Engineer: The target is a nitroreductase-family deazaflavin-dependent oxidoreductase from Actinomycetes: MRMIDRIMRRAVAAGIGARSTALLETIGRKSGLPRVTPVTNGLDGDVFWLVTEHGHATNYVRNLQADPKVRVKVSGRWRPGVARIVDEDPEIVMNRISTANPRARANVAIVRRTGTEHLVIRIDLT

The starting binder is: LEFLLSLLRRFLSASPSEKKRKYRIMIDIADKSNLSPEEEVVFDLFMGAYRSFRIANGVPDFFDDE

The two are predicted to dock like this:
Amino acid sequence: MRMIDRIMRRAVAAGIGARSTALLETIGRKSGLPRVTPVTNGLDGDVFWLVTEHGHATNYVRNLQADPKVRVKVSGRWRPGVARIVDEDPEIVMNRISTANPRARANVAIVRRTGTEHLVIRIDLT
Amino acid sequence: LEFLLSLLRRFLSASPSEKKRKYRIMIDIADKSNLSPEEEVVFDLFMGAYRSFRIANGVPDFFDDE
């Protein structure tokens, strides 16, 4: 426990992982209530890119298909947007995310290695 | 900062059911608060730790609240 705390403080001091994760809000299909999910920070200009690990099995994907109006929290701000599943090459989009946000590269690498279905979602921020 | 580090420390030693609850608390904090840059690092470490736990134990994403 004390060794873990020391390691975590070293990571904080080094800035490892900062700003690699954003929050996605979708409206629950069954409840109508907001549902908040951490996602890799794929912000690139006024577009937010996502590559899912589990495609259509993912609850937030099912939610945004039912109601495409979403919000994304990036850099301390919630921004509204419209989400669409798009037919783009997941590998190209993962590279785009990594280029736009180098701090997200570790998260992208995990998605690349562990996902069962890589589905591309484009969110046009308004 | 110290509160979030304490939460992460408690998460790492918690039972599986308590890990899920602490993870949800962390997300709620990030939803409702503006995190400092240092707090954002702790948040990212927490998200990574939970992902590792989930993969190692075959736990599905618990974002099935729809």

What does the site look like?

Analyst: It spans the target's first helix, the loop from Ile16 to Ser20, strand residues including Thr21, Pro38 and Lys73, and a basic patch around Lys30 and Arg35. The binder meets it with three helices and an acidic tail. All structures and effects on binding here are computed, and none is measured.

Engineer: Take L5Q/Y23R/E40I. Binder Leu5 rests against target Met8 and Arg9, while Tyr23 and Glu40 graze target Pro38 and Arg19, respectively.

Analyst: The mutant is predicted to be very harmful, and no reliable bound structure emerges. Losing hydrophobic surface may matter, but the three mutations can't be separated.

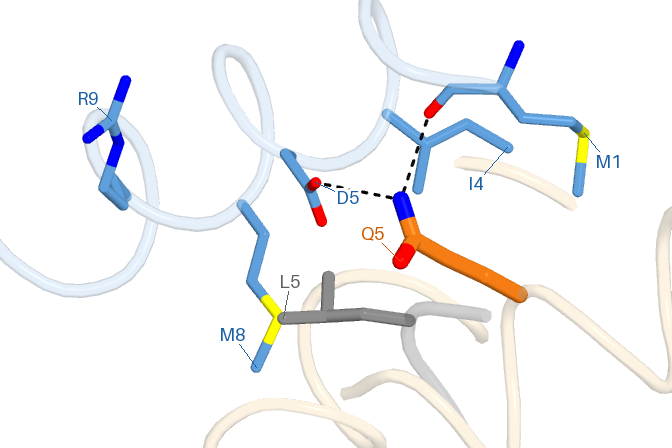
L5Q near target Met8 and Arg9, with the old side chain gray, the new one orange and target residues blue. Dashes in these pictures mark polar contacts in a single prediction; the text follows the consensus of the predictions, so the two can differ.

Engineer: What about R9E? Binder Arg9 touches target Met1 and forms a salt bridge with Asp5.

Analyst: Predicted binding is essentially unchanged. Glu9 only brushes target Arg2, and contacts nearby rearrange, with binder Val41 and Val42 reaching target Met8. The salt bridge seems dispensable. We keep the starting design.

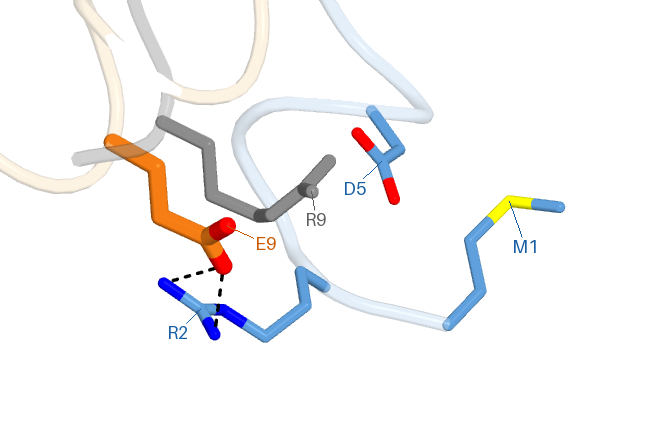
R9E with target Met1, Arg2 and Asp5.

Engineer: And E38R, where binder Glu38 lies against target Val12?

Analyst: It is predicted to be harmless, though no improvement, so it isn't kept. Arg38 touches Val12 too, suggesting that the contact depends on the side chain's carbon stem more than its charge.

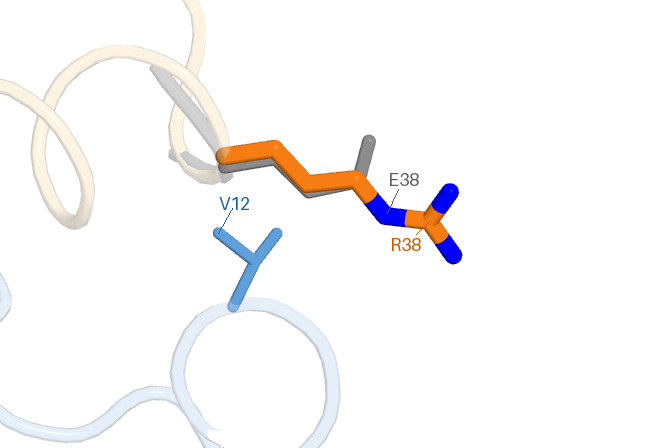
R38 replacing glutamate (E38R) beside target Val12.

Engineer: How does D44E fare? Binder Asp44 touches target Gly17 and hydrogen-bonds to Ser20, backbone included, and Thr21.

Analyst: It is predicted to boost binding and becomes the working design. Glu44 keeps those bonds, adds one to the Thr21 backbone, and fits against Ala18, Ser20 and Thr21 as well as Gly17. The extra methylene probably lets the carboxylate settle among the backbone NH and hydroxyl groups.

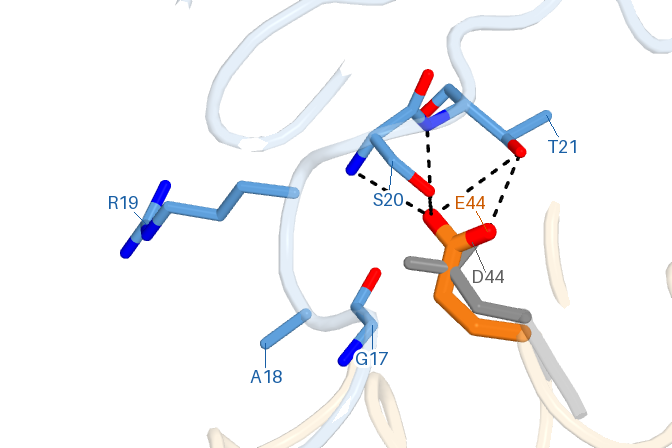
D44E with target Gly17 through Thr21.

Engineer: Consider L12E/E44Q/D64K. Binder Leu12 contacts target Ile4, Glu44 holds that loop, and Asp64's backbone hydrogen-bonds to target Asn59.

Analyst: That gives a large predicted loss, with no trustworthy placement of the binder. It puts charge at a hydrophobic contact, neutralizes the carboxylate and reverses a tail charge. Any of these could contribute.

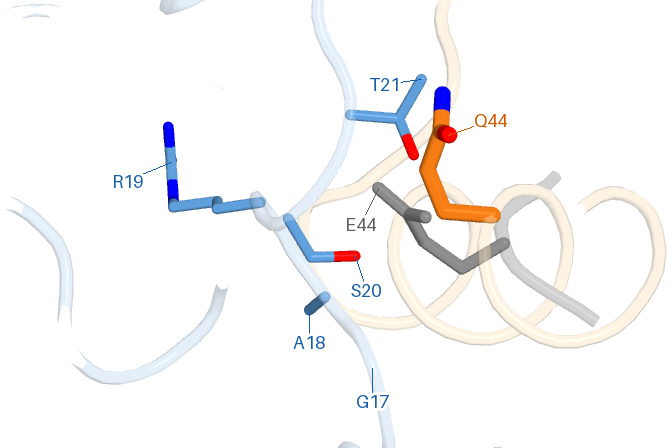
E44Q, laid onto the earlier design's pose, with target Gly17 through Thr21.

Engineer: What happens with V41Y? Binder Val41 sits against target Val12 and Gly15.

Analyst: Predicted binding is weaker. Tyr41 reaches target Ala11, Val12 and Ile16, but binder Leu12 leaves Ile4, Glu44 leaves Gly17, and Glu66 no longer nestles against Ser31. The ring probably takes enough room to displace its neighbours.

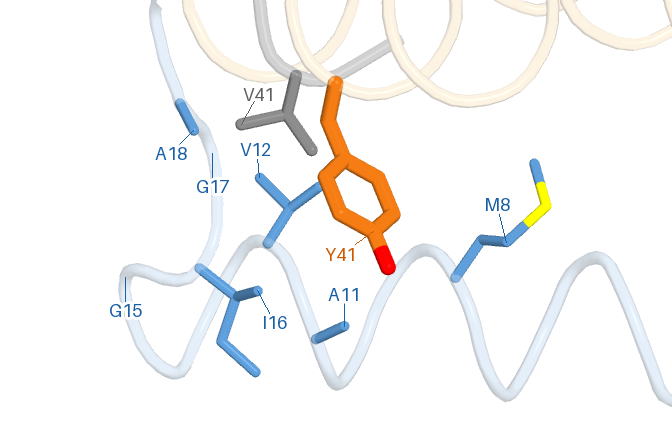
V41Y with target Ala11, Val12, Gly15 and Ile16.

Engineer: Try D31L. Binder Asp31 touches target Trp78, and its backbone hydrogen-bonds to Lys73 and Trp78.

Analyst: The mutant is predicted to bind much more weakly. Leu31 contacts target Val36 and Trp78, but the backbone bonds disappear, as do the contacts of binder Leu5 and Leu12 with the target's first helix. Leucine's bulk may hold the backbone away from its partners.

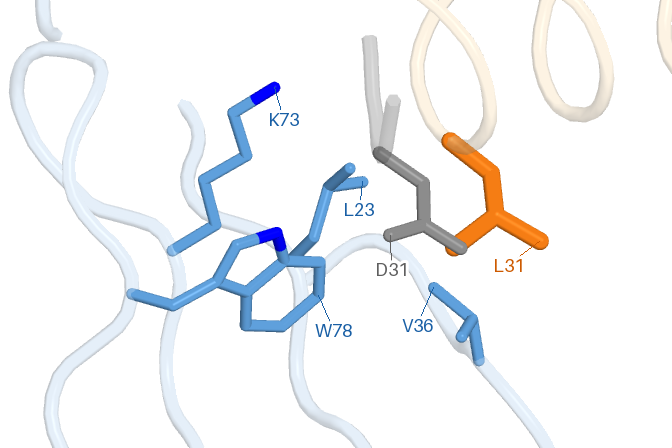
D31L with target Leu23, Val36, Lys73 and Trp78.

Engineer: What of M47D/R51K/E66K? Binder Met47 covers target Pro38, and Arg51 pairs with Glu53 and touches Ile110. Glu66 hydrogen-bonds along target Arg29 to Ser31 and to Asn63, and forms a salt bridge with Arg35.

Analyst: Together they are predicted to diminish binding sharply. Asp47 trades Pro38 for a hydrogen bond to target Thr21, and Lys51 merely skims Thr21 and Asn107. Lys66 loses the Arg35 bridge and sits near target Lys30. Repulsion there is plausible, though its share is unknown.

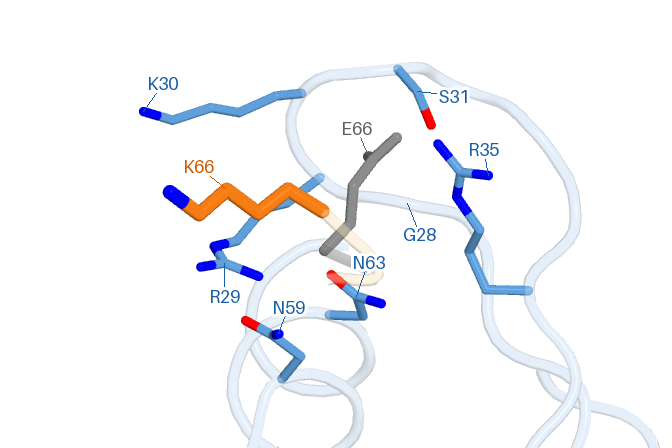
E66K with target Gly28 through Ser31, Arg35 and Asn63.

Engineer: Now L8G/L12Q/S33E. Binder Leu8 and Leu12 contact target Met8 and Ile4, respectively, and Ser33's backbone bonds to target Lys73.

Analyst: Predicted binding is far weaker. Glu33 retains the backbone bond, but Gly8 and Gln12 make no lasting contact. Lost hydrophobic packing and glycine's tendency to loosen helices are likely contributors, though neither is isolated.

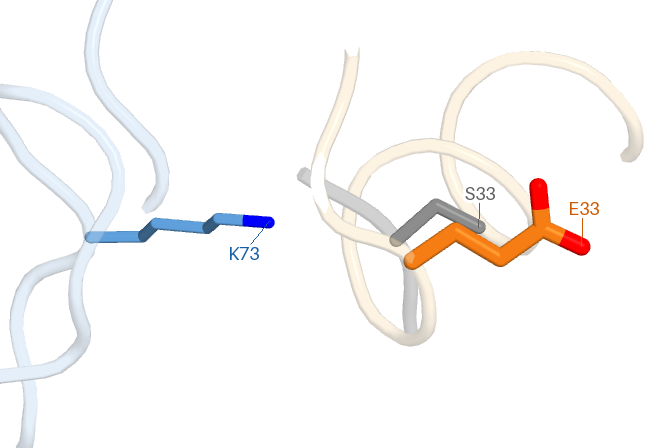
S33E with target Lys73.

Engineer: How about E38W, again replacing the binder glutamate against target Val12?

Analyst: It is predicted to be strongly harmful. Trp38 finds no stable contact with the target. Since arginine is tolerated, the broad, rigid ring is a likelier problem than loss of the negative charge.

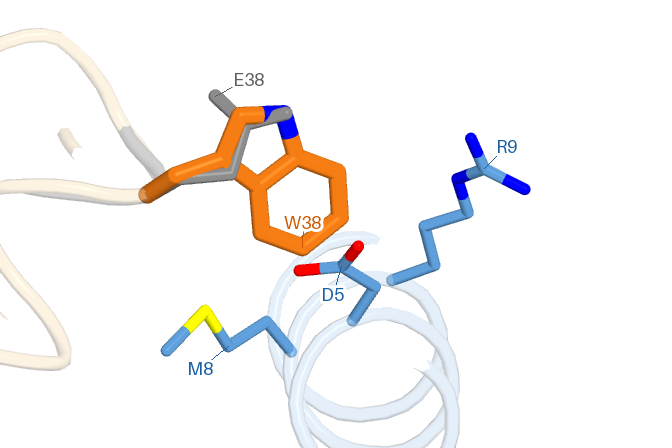
E38W, with the old binder laid onto the new pose, near target Asp5, Met8 and Arg9.

Engineer: And E38K, at that same contact with target Val12?

Analyst: There is no appreciable predicted gain or loss, and the working design stays. Lys38 still lies against Val12, consistent with a flexible stem serving whichever charge it carries.

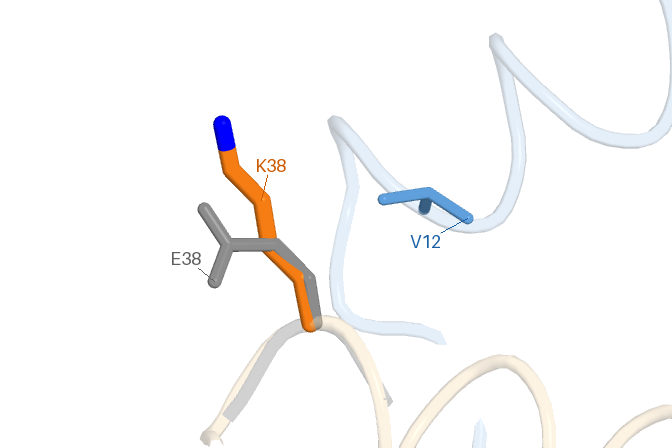
E38K with target Val12.

Engineer: Take E40W/R51W/F62I. Binder Glu40 grazes target Arg19, and Arg51 meets Glu53 and Ile110. Phe62 lies across target His54, Ala57 and Thr58, with a backbone bond to Asn59.

Analyst: The set is predicted to diminish binding greatly. Trp40 reaches target Leu23, Lys73, Ser75 and Gly76, while Trp51 keeps only Ile110 and Ile62 disengages. Binder Glu44 also loses its bond to the Thr21 side chain. The added aromatic surface apparently fails to offset these losses, which can't be assigned to one mutation.

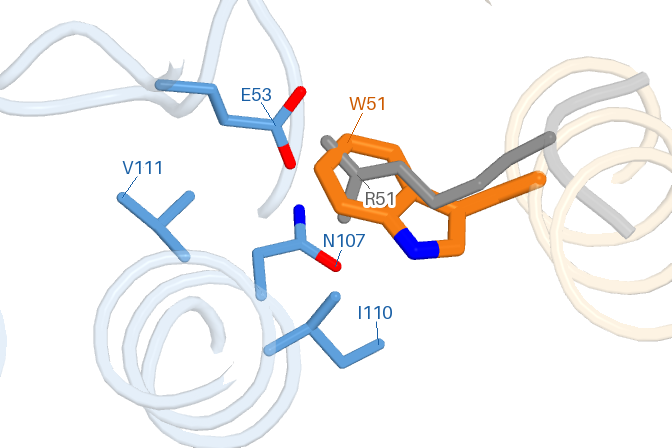
R51W with target Glu53, Asn107, Ile110 and Val111.

Engineer: What does D31A do? Binder Asp31 still touches target Trp78, with backbone bonds to Lys73 and Trp78.

Analyst: This mutant is predicted to bind more tightly, and it becomes the working design. Ala31 touches target Val36, as leucine does, but preserves the backbone bonds. A methyl group seems to supply hydrophobic contact without crowding, and alanine also suits a helix.

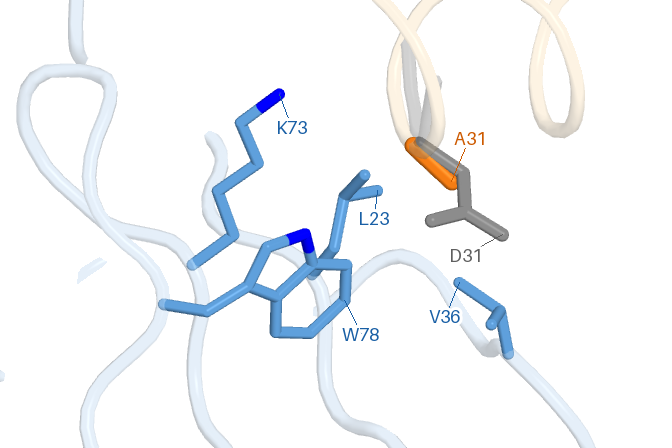
D31A with target Leu23, Val36, Lys73 and Trp78.

Engineer: Consider E2R/N34T/E38D. Binder Glu2 forms a salt bridge with target Arg9, Asn34 skims Lys73 and Gly76, and Glu38 contacts Val12.

Analyst: The combination is predicted to be helpful, so all three join the working design. Arg2 and Thr34 have no persistent target contact, and Asp38 only grazes Val12. The contacts don't explain the gain, and no single mutation can take credit.

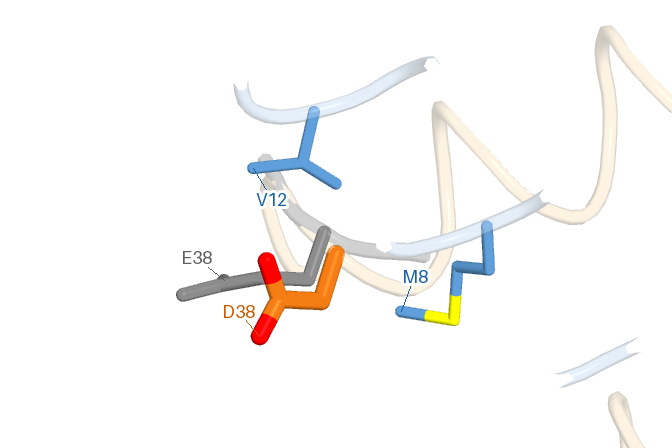
E38D with target Met8 and Val12.

Engineer: What about D64N? Binder Asp64 bonds to target Asn59 through its backbone.

Analyst: The predicted loss is large. Yet Asn64 keeps that bond and adds hydrogen bonds and packing with Asn59. Elsewhere, binder Arg51 loses its bridge to target Glu53. The tail's negative charge may matter near the basic patch, but the local contacts don't account for the result.

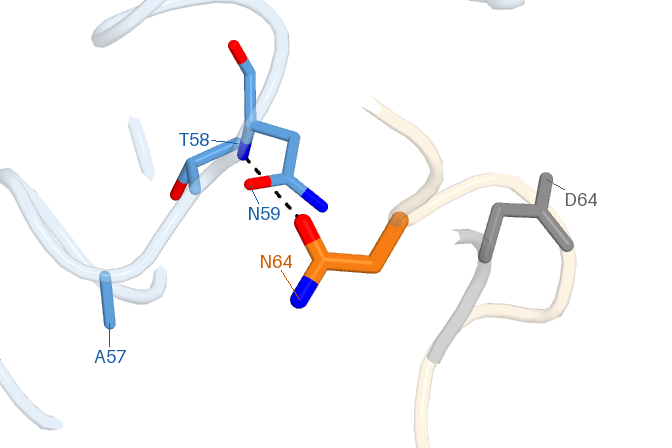
D64N with target Ala57, Thr58 and Asn59.

Engineer: And P60K? Binder Pro60 has no regular contact with the target.

Analyst: It is predicted to diminish binding. Lys60 just brushes target His54, and the bridge from binder Arg51 to Glu53 is again absent. Proline restricts the backbone, so it may help position the tail without touching the target itself.

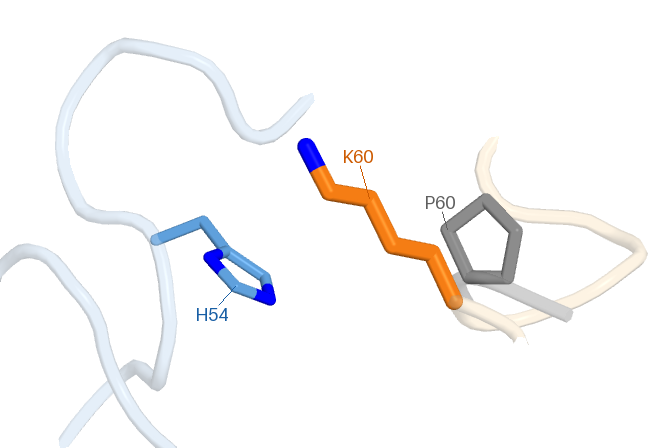
P60K with target His54.

Engineer: How does R51N fare, given binder Arg51's salt bridge to target Glu53 and contact with Ile110?

Analyst: Predicted binding is about the same, and it isn't adopted. Asn51 lightly touches target Asn107 and Ile110, while binder Ile55 picks up Ile110, perhaps compensating. So losing this bridge is unlikely, alone, to explain the earlier predicted losses.

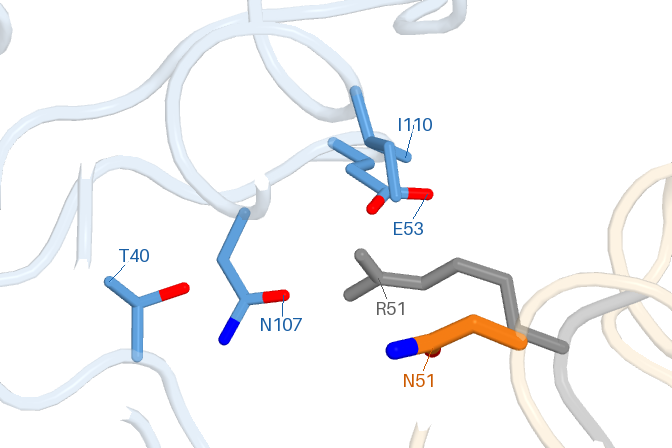
R51N with target Glu53, Asn107 and Ile110.

Engineer: What happens with F43M? Binder Phe43 rests against target Thr21.

Analyst: Predicted binding is much weaker. Met43 makes no sustained contact, and binder Arg51 parts from target Glu53. A flat, rigid ring probably covers this strand better than a flexible chain, and may brace the helix beside Glu44.

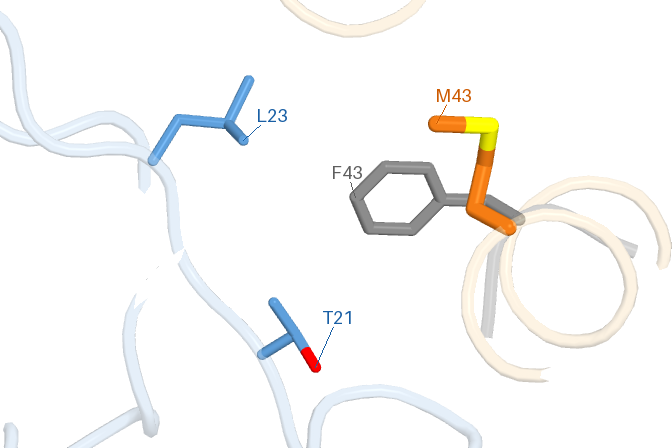
F43M with target Thr21 and Leu23.

Engineer: Which design is best overall?

Analyst: The one carrying E2R/D31A/N34T/E38D/D44E, a large predicted gain over the start, with a confidently modelled interface: LRFLLSLLRRFLSASPSEKKRKYRIMIDIAAKSTLSPDEEVVFELFMGAYRSFRIANGVPDFFDDE

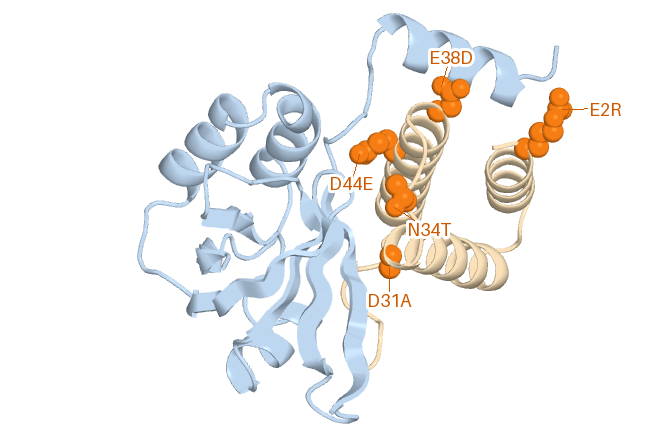
The whole final complex, with the target pale blue, the binder pale orange and side chains that differ from the start as orange spheres.

Engineer: So what does this target want from a binder?

Analyst: The predictions favor glutamate at binder position 44, bonding to target Ser20 and Thr21, with phenylalanine beside it at 43. They favor alanine at 31, small enough to touch target Val36 while the backbone bonds to Lys73 and Trp78, and compact valine at 41 against target Val12.

In the tail they favor binder Pro60 and Asp64. Binder Glu66 at the basic patch, Phe62 at target His54, Met47 at Pro38 and the first helix's leucines at Ile4 and Met8 also look worth keeping, though the evidence comes only from combined mutants.

Charge seems flexible at binder positions 9 and 38, and asparagine can replace Arg51. The predictions argue against leucine at 31, tryptophan at 38, tyrosine at 41, methionine at 43 and making the tail less acidic. Extra contacts at one residue are a poor guide when those around it are lost.